# Mutating a minibinder against a Microvirga lotononidis receiver domain

The target was the response regulator receiver domain protein from Microvirga lotononidis.

Target sequence: MGSSLPCNVLIVEDEVMISMLIHDMLHEQGCGIVGPVTSLDQALLLATQSAIDVALLDINVGGSSIYPVADMLRSRNIPFVFYSGHDSNILPSRFQDTLMLRKPFSRQDLVAKLDEALGVER

Starting binder: SKKELSKELKKLKKKSRKAIKKYEKKVKELKKKKAPKKEIKKAEKILMNAQVAYLYADLLQDRLPRRPYAELKKAYGLVANFFEKTVAQ

Predicted starting complex, target first:
Amino acid sequence: MGSSLPCNVLIVEDEVMISMLIHDMLHEQGCGIVGPVTSLDQALLLATQSAIDVALLDINVGGSSIYPVADMLRSRNIPFVFYSGHDSNILPSRFQDTLMLRKPFSRQDLVAKLDEALGVER
Amino acid sequence: SKKELSKELKKLKKKSRKAIKKYEKKVKELKKKKAPKKEIKKAEKILMNAQVAYLYADLLQDRLPRRPYAELKKAYGLVANFFEKTVAQ
Repeated sequence: MGSSLPCNVLIVEDEVMISMLIHDMLHEQGCGIVGPVTSLDQALLLATQSAIDVALLDINVGGSSIYPVADMLRSRNIPFVFYSGHDSNILPSRFQDTLMLRKPFSRQDLVAKLDEALGVER
Repeated sequence: SKKELSKELKKLKKKSRKAIKKYEKKVKELKKKKAPKKEIKKAEKILMNAQVAYLYADLLQDRLPRRPYAELKKAYGLVANFFEKTVAQ
């Protein structure tokens, strides 16, 4: 149970099994889930309008750049973590210090990274 | 029964761990010899799918005492099928 109750997490992930895994891990932690969404347009809509405490953003989603969503969240002072299977070494300079969670991750890694984002960005 | 499901989850975790080790080695070898990018990405995808299957099976095993059998059995079926289609071939 995190210190921010309730904790609403935006999930942007286009792989169904991975999004289901993340959802179930976070549900076990008592978090509310915003999404999960699989498209840039839907992610941006939620990032603009929804009550979000922290976001987990897959940067390898369908070749689409997730960075407009990250920019929107930053403008709203909502912390986020990039979730990447590989390619952390080519990020725009404005995101070089952004927290990263490598695919794959344990429940403990996921929770720890989100807690880090909430503590740092809060 | 939940006992039978627990055994199946342990089997799936073991199969997934074996696949993880196999494909970690394969990815390393392919990168070392500078294989075509498509070949490396294919191996990386299989590795990722094996890792997801392992983590999900582990989550379901943790849930066994607290969740209804039917719910766990359905999720197990989805993860097992995912593993067979994307990893075991």

All structures and binding effects described here came from a prediction model, and none from a laboratory experiment.

## Step 1: Q51E

Gln51, in helix 2 of the binder, rested against Pro104 in a target loop. The predicted result of Q51E was a neutral change.

Glu51 kept the contact with the proline. Glutamate has nearly the same shape as glutamine and is also polar, which probably let it sit in the same way despite its charge. The starting design remained the baseline.

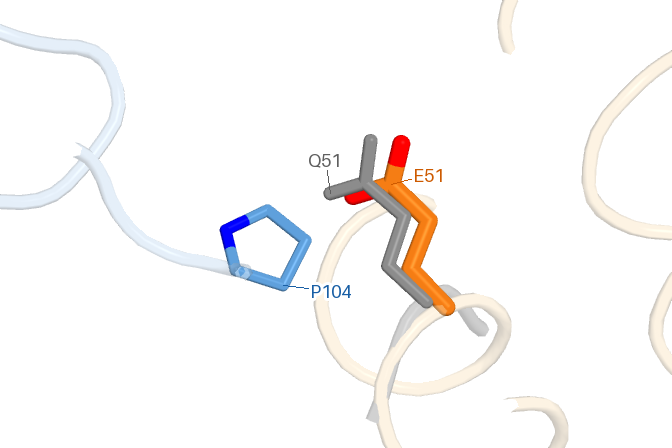
Q51E beside target Pro104, with the old side chain in gray, the new one in orange and the target in blue. Each close-up shows one of several predicted models, with close polar atoms joined by dashes; the discussion ignores those that don't recur across predictions.

## Step 2: A75K

Ala75, in binder helix 3, had no steady contact with the target. For binding, A75K was computed to be strongly favorable.

Lys75 formed a salt bridge with target Asp24, and the likely reason for the gain was that a long, positive side chain could reach an acid that alanine could not. Elsewhere, binder Arg67 gained a salt bridge with target Glu28, and binder Asp62 no longer sat close to that like charge. A75K was carried forward as the new baseline.

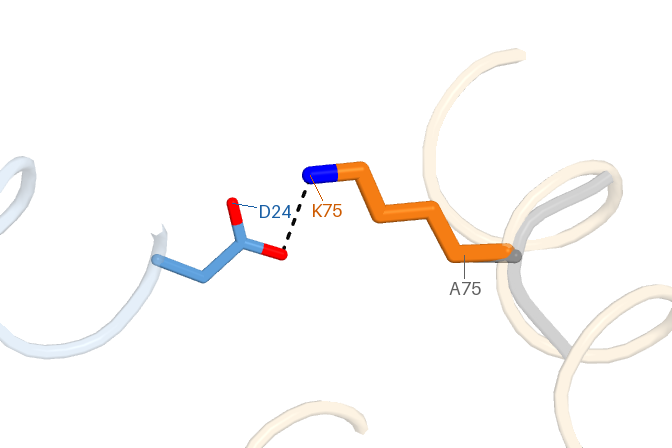
A75K with target Asp24.

## Step 3: L59K

Leu59, in binder helix 2, lay against target Asp24. Applied to this binder, L59K was predicted to be highly detrimental to binding.

The variant could not be placed on the target with confidence, so there were no new contacts to interpret. A nearby acid does not guarantee that lysine will fit. Possibly this position was too enclosed for a charged group, which pays heavily for giving up its water. Leu59 stayed.

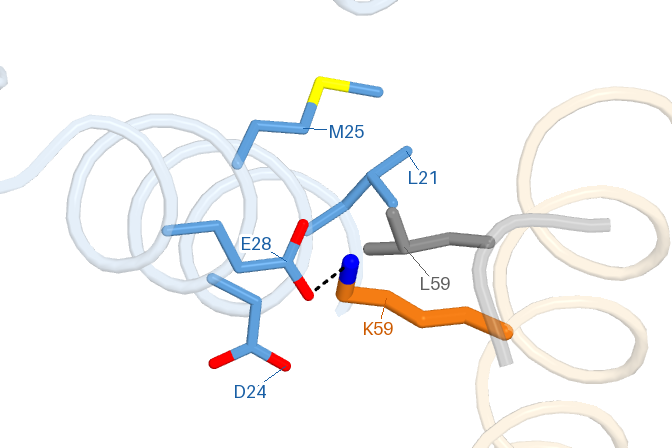
L59K with target Leu21, Asp24, Met25 and Glu28.

## Step 4: M48Q

Met48, in binder helix 2, leaned on the target's loop residues Gly85 and Lys103. The predicted call on M48Q was no real difference.

Gln48 only grazed target Glu15, Ile18, Gly85, Lys103 and Pro104. Since the looser contact cost so little, methionine's packing was probably not essential, and a polar side chain of similar length could suit this mixed surface. The mutation was not kept.

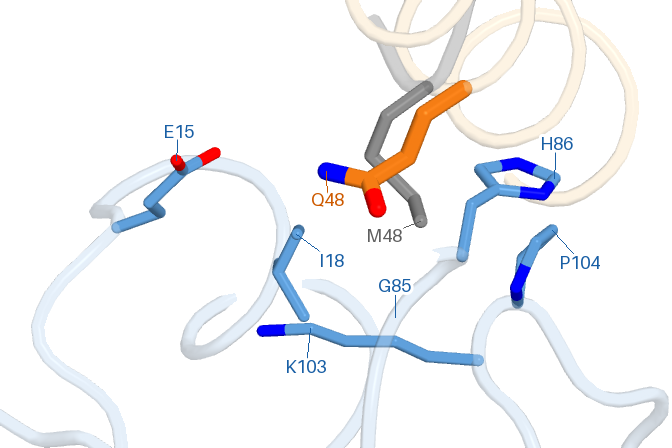
M48Q among target Glu15, Ile18, Gly85, His86, Lys103 and Pro104.

## Step 5: R67L

Arg67, in a binder loop, had been paired with target Glu28 since step 2. What R67L produced in the model was essentially unaltered binding.

Leu67 lost the salt bridge and found no lasting contact in its place. Ion pairs on loops often add little, because water competes for both charges. This also suggested that the gain in step 2 owed little to Arg67. The baseline was unchanged.

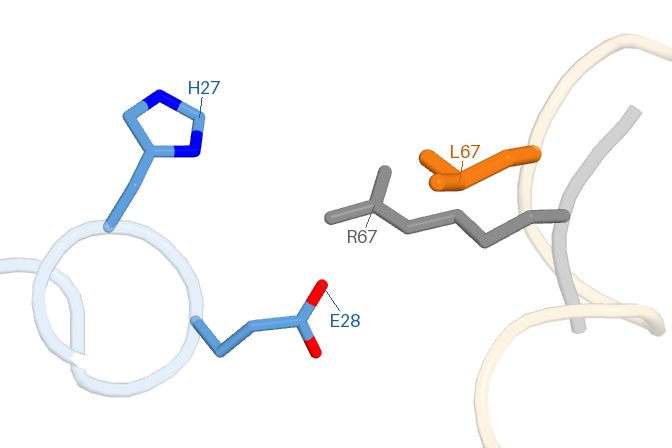
R67L with target His27 and Glu28.

## Step 6: V79E

Val79, in binder helix 3, made only glancing contact with target Met17. In summary, V79E was a large predicted setback.

No reliable binding arrangement emerged for the variant. Glutamate may have forced a charge against the nonpolar methionine, or disturbed the packing of the binder's own helices. Either way, a light contact did not mean the position was free to change, and Val79 was retained.

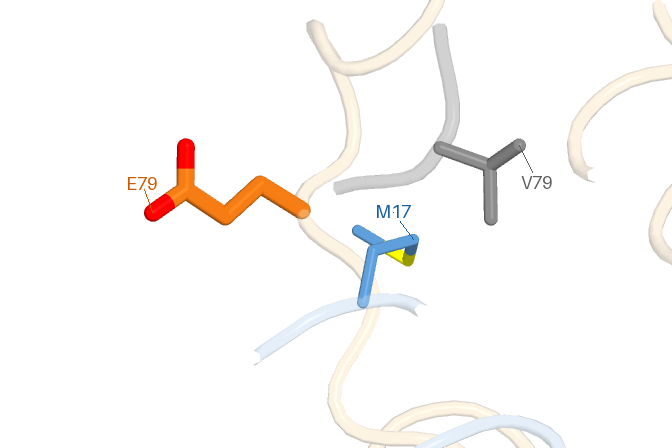
V79E laid onto the earlier design's pose, with target Met17.

## Step 7: L59I

This mutation replaced binder Leu59, which touched target Asp24, with its isomer. Against the target, L59I was modelled as strongly unfavorable.

Ile59 contacted target Met25 instead. Around target Glu28, binder Arg63 lost its packing, Arg67 lost its salt bridge, and Asp62 brought its negative charge close again. Isoleucine branches nearer the backbone, which may have changed how this end of helix 2 was seated. Together with L59K, this suggested that leucine's shape mattered along with its hydrophobicity. The baseline kept leucine.

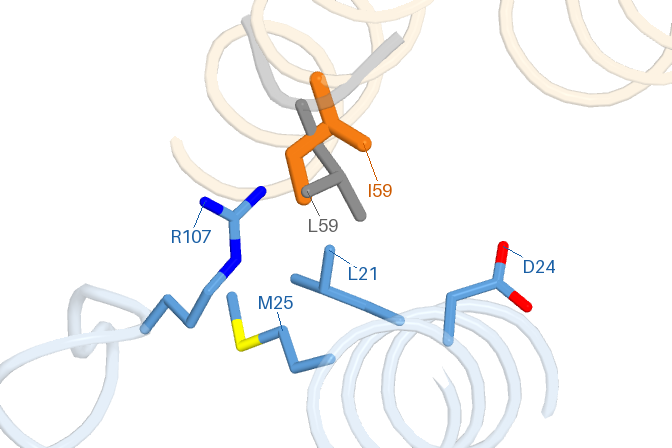
L59I with target Leu21, Asp24, Met25 and Arg107.

## Step 8: K31G

Lys31, in binder helix 1, made no consistent contact with the target. In this binder, K31G was predicted to be neutral for binding.

Gly31 made none either, so there was presumably little to gain or lose at the interface. Glycine generally destabilizes helices, but no such cost showed in this comparison. The mutation was not carried forward.

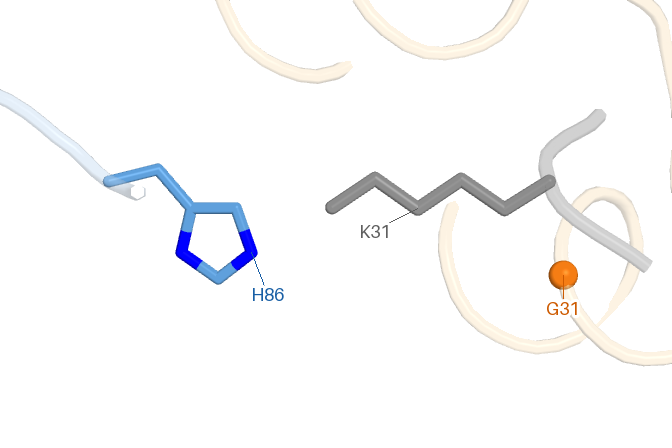
K31G with target His86.

## Step 9: V52A

Val52, in binder helix 2, nestled against Met17 and Ile18 on a target helix. The computed call on V52A was much worse.

Ala52 still touched target Ile18 but no longer reached Met17, and binder Leu59 lost its contact with target Asp24. Removing valine's methyl groups probably left a gap over this hydrophobic patch and loosened the fit farther along the helix. Val52 stayed.

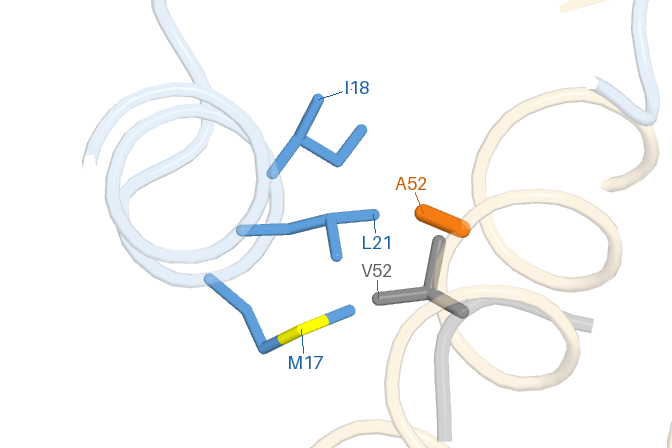
V52A with target Met17, Ile18 and Leu21.

## Step 10: Q51L

Binder Gln51, which lay on target Pro104, was changed to a branched, nonpolar residue. What Q51L produced was weaker predicted binding.

Leu51 touched the same proline, so the contacts did not explain the loss. Given that glutamate had been tolerated, one possibility was that the tip of this side chain faced water and was better off polar. The baseline kept Gln51.

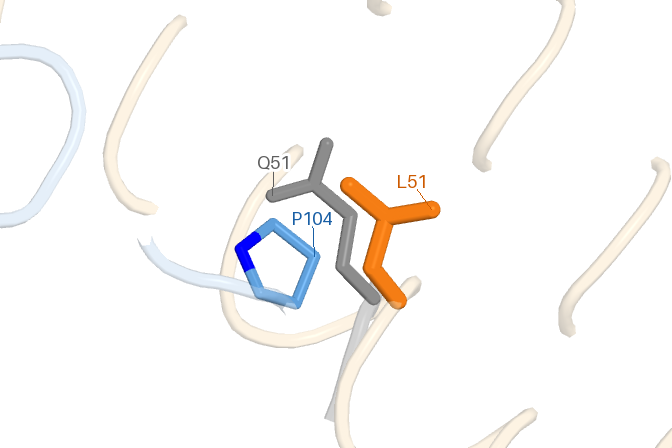
Q51L beside target Pro104.

## Step 11: Y56A

Tyr56, in binder helix 2, spread across target Met17, Met20, Leu21 and Asp24, and hydrogen-bonded to Asp24 and the backbone of Met20. The prediction for Y56A amounted to a major setback.

Ala56 touched only target Met17 and Leu21, and the hydrogen bonds were gone. Binder Lys75, Val79 and Phe82 picked up contacts with target Met20, Met17 and Glu15, respectively. However, binder Lys45 lost its salt bridge to target Glu15, and binder Leu59 came away from target Asp24. The new contacts apparently could not replace a ring that supplied both broad packing and a polar anchor. Tyr56 was retained.

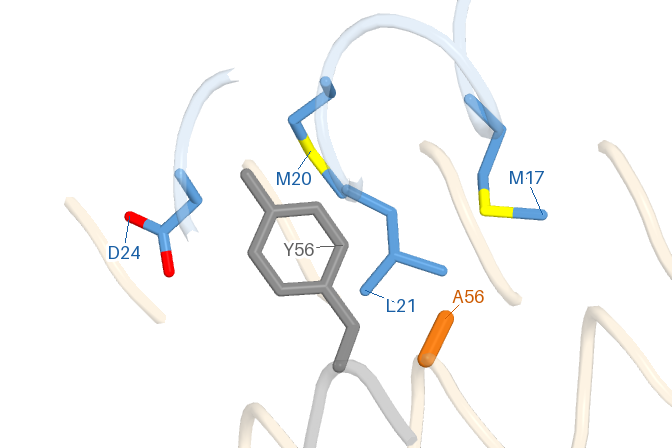
Y56A with target Met17, Met20, Leu21 and Asp24.

## Step 12: Q51M

Here binder Gln51, the neighbor of target Pro104, became a flexible, unbranched methionine. For binding the target, Q51M was predicted to be unfavorable.

Met51 preserved the proline contact, again leaving no visible cause. Both nonpolar replacements had now lost ground while glutamate had not, which pointed to polarity more than branching as the explanation. The baseline did not change.

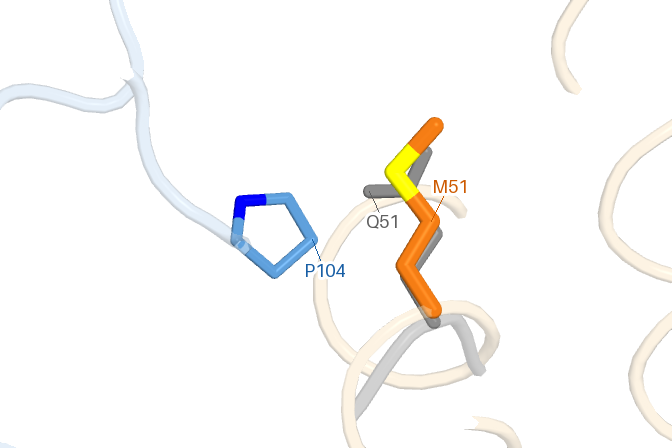
Q51M beside target Pro104.

## Step 13: Y56E

Binder Tyr56, which covered target Met17, Met20, Leu21 and Asp24, was exchanged for an acid. Applied to the baseline, Y56E was predicted to be detrimental to binding.

Glu56 retained only target Leu21, and the binder shifted. Its Ile20 and Tyr54 met target Pro104, and its Met48 traded target Lys103 for Glu15. Binder Lys45 lost its bridge to target Glu15, and binder Val52 left target Ile18. Glutamate can form hydrogen bonds, but it probably could not stand in for the ring on this largely nonpolar surface. The mutation was dropped.

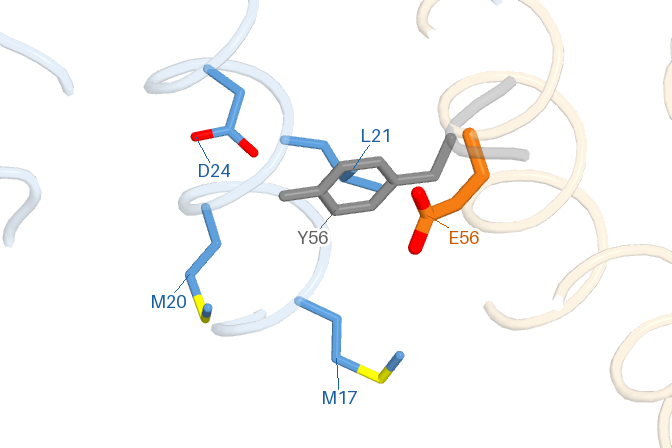
Y56E with target Met17, Met20, Leu21 and Asp24.

## Step 14: K75M

Lys75, in binder helix 3, held a salt bridge with target Asp24. The modelled call on K75M was far worse.

Met75 settled against target Met20, and the bridge disappeared. Methionine offers much of lysine's reach without its charge. With both alanine and methionine well behind lysine, the positive charge near target Asp24 was the likely source of this position's value. Lys75 stayed.

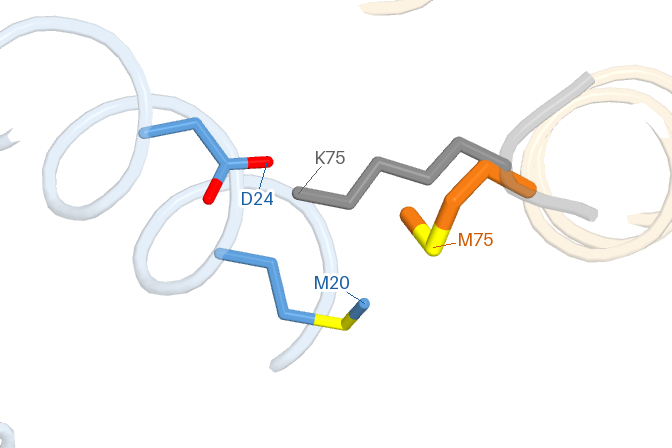
K75M with target Met20 and Asp24.

## Step 15: E44D

Glu44, in binder helix 2, just brushed His86 of the target. What E44D yielded, as far as the prediction went, was about the same binding.

The shorter Asp44 lay against that histidine and hydrogen-bonded to it. The bond may simply have replaced ones to water, which is a common reason for an added polar contact to bring no net gain. The baseline kept Glu44.

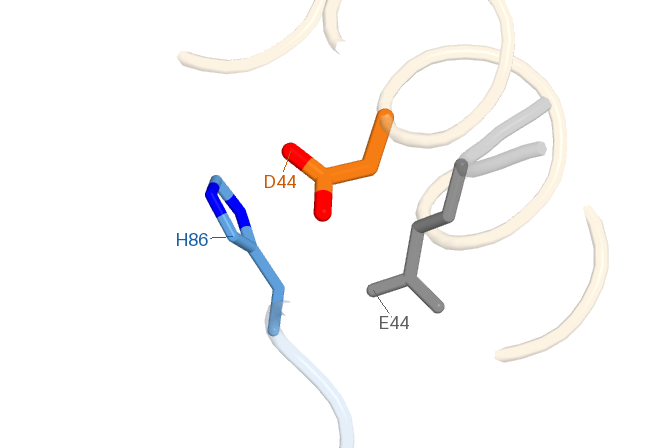
E44D with target His86.

## Step 16: R63M

Arg63, in binder helix 2, formed salt bridges with target Asp24 and Glu28 and also lay along Glu28. In summary, R63M was a predicted improvement.

Met63 kept the packing against target Glu28 and gave up the bridges, so the contacts alone did not account for the gain. Perhaps arginine's charge had become redundant, with binder Lys75 and Arg67 already serving those acids, and methionine filled the space with less crowding of positive charge. R63M joined A75K in the baseline.

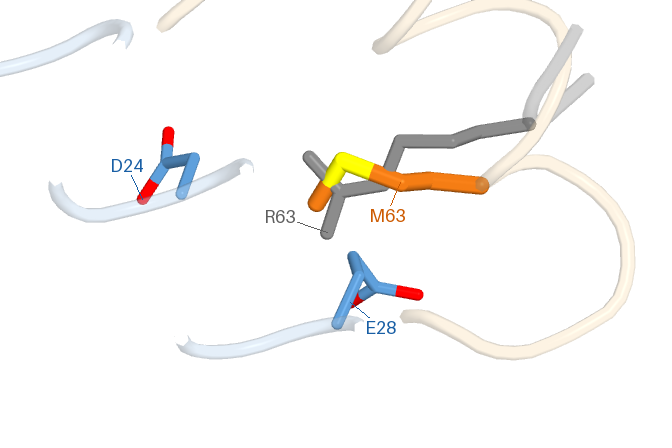
R63M with target Asp24 and Glu28.

## Step 17: Y56K

In the new baseline, binder Tyr56 still spanned target Met17, Met20, Leu21 and Asp24, with its hydrogen bonds intact. Toward the target, Y56K was computed to be highly unfavorable.

Lys56 touched only target Leu21 and made no bridge to Asp24. The binder moved much as it had with Y56E, bringing its Ile20 and Tyr54 onto target Pro104 and its Met48 from target Lys103 to Glu15. Binder Lys45 and Gln51 lost their respective target partners, Glu15 and Pro104.

Small, acidic and basic replacements had all fallen short, so losing tyrosine's ring and hydroxyl was the likely common cause. The contacts did not explain why glutamate cost less than the others. Tyr56 stayed.

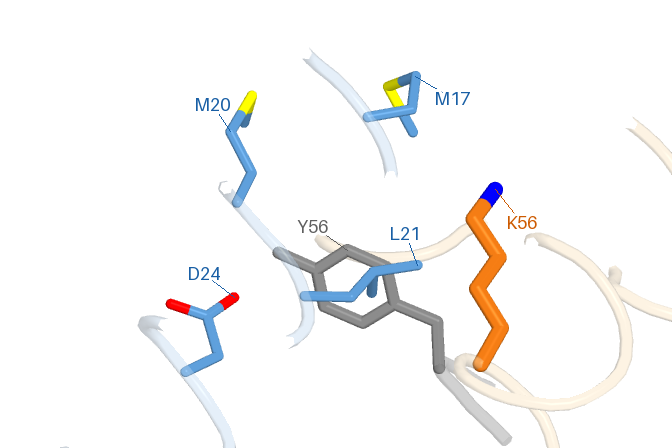
Y56K with target Met17, Met20, Leu21 and Asp24.

## The final design

The best design carried A75K and R63M. It was predicted to bind far better than the starting binder, and its interface was modelled with confidence.

Final binder: SKKELSKELKKLKKKSRKAIKKYEKKVKELKKKKAPKKEIKKAEKILMNAQVAYLYADLLQDMLPRRPYAELKKKYGLVANFFEKTVAQ

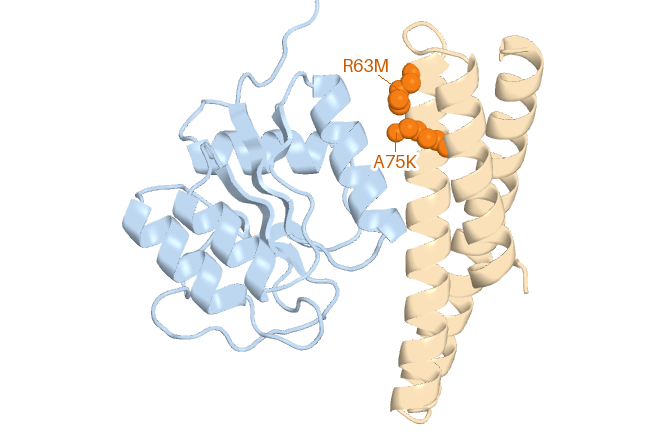
The whole final complex, with the target in pale blue, the binder in pale orange and the side chains from A75K and R63M as orange spheres.

## What this target wants from a binder

The predictions favored a close fit between binder helix 2 and the target helix bearing Met17, Ile18, Met20, Leu21 and Asp24. On the binder, that meant tyrosine at 56 for broad packing and hydrogen bonds, valine's nonpolar bulk at 52, and leucine's particular shape at 59. From helix 3, they favored a long, positive side chain at 75 to pair with target Asp24.

Around that center, the predictions preferred methionine to arginine at binder position 63, at least with Lys75 present, and a polar residue at 51 beside target Pro104. Binder positions 31, 44, 48 and 67 each tolerated the one replacement tried.

The binder changes to avoid, by these predictions, were shrinking 52 or 56, putting either charge at 56, placing lysine or isoleucine at 59, introducing glutamate at 79, making 51 nonpolar, and removing the charge at 75. The target's acids did not reward positive charge everywhere: it was favored at binder position 75 and disfavored at 56, 59 and 63.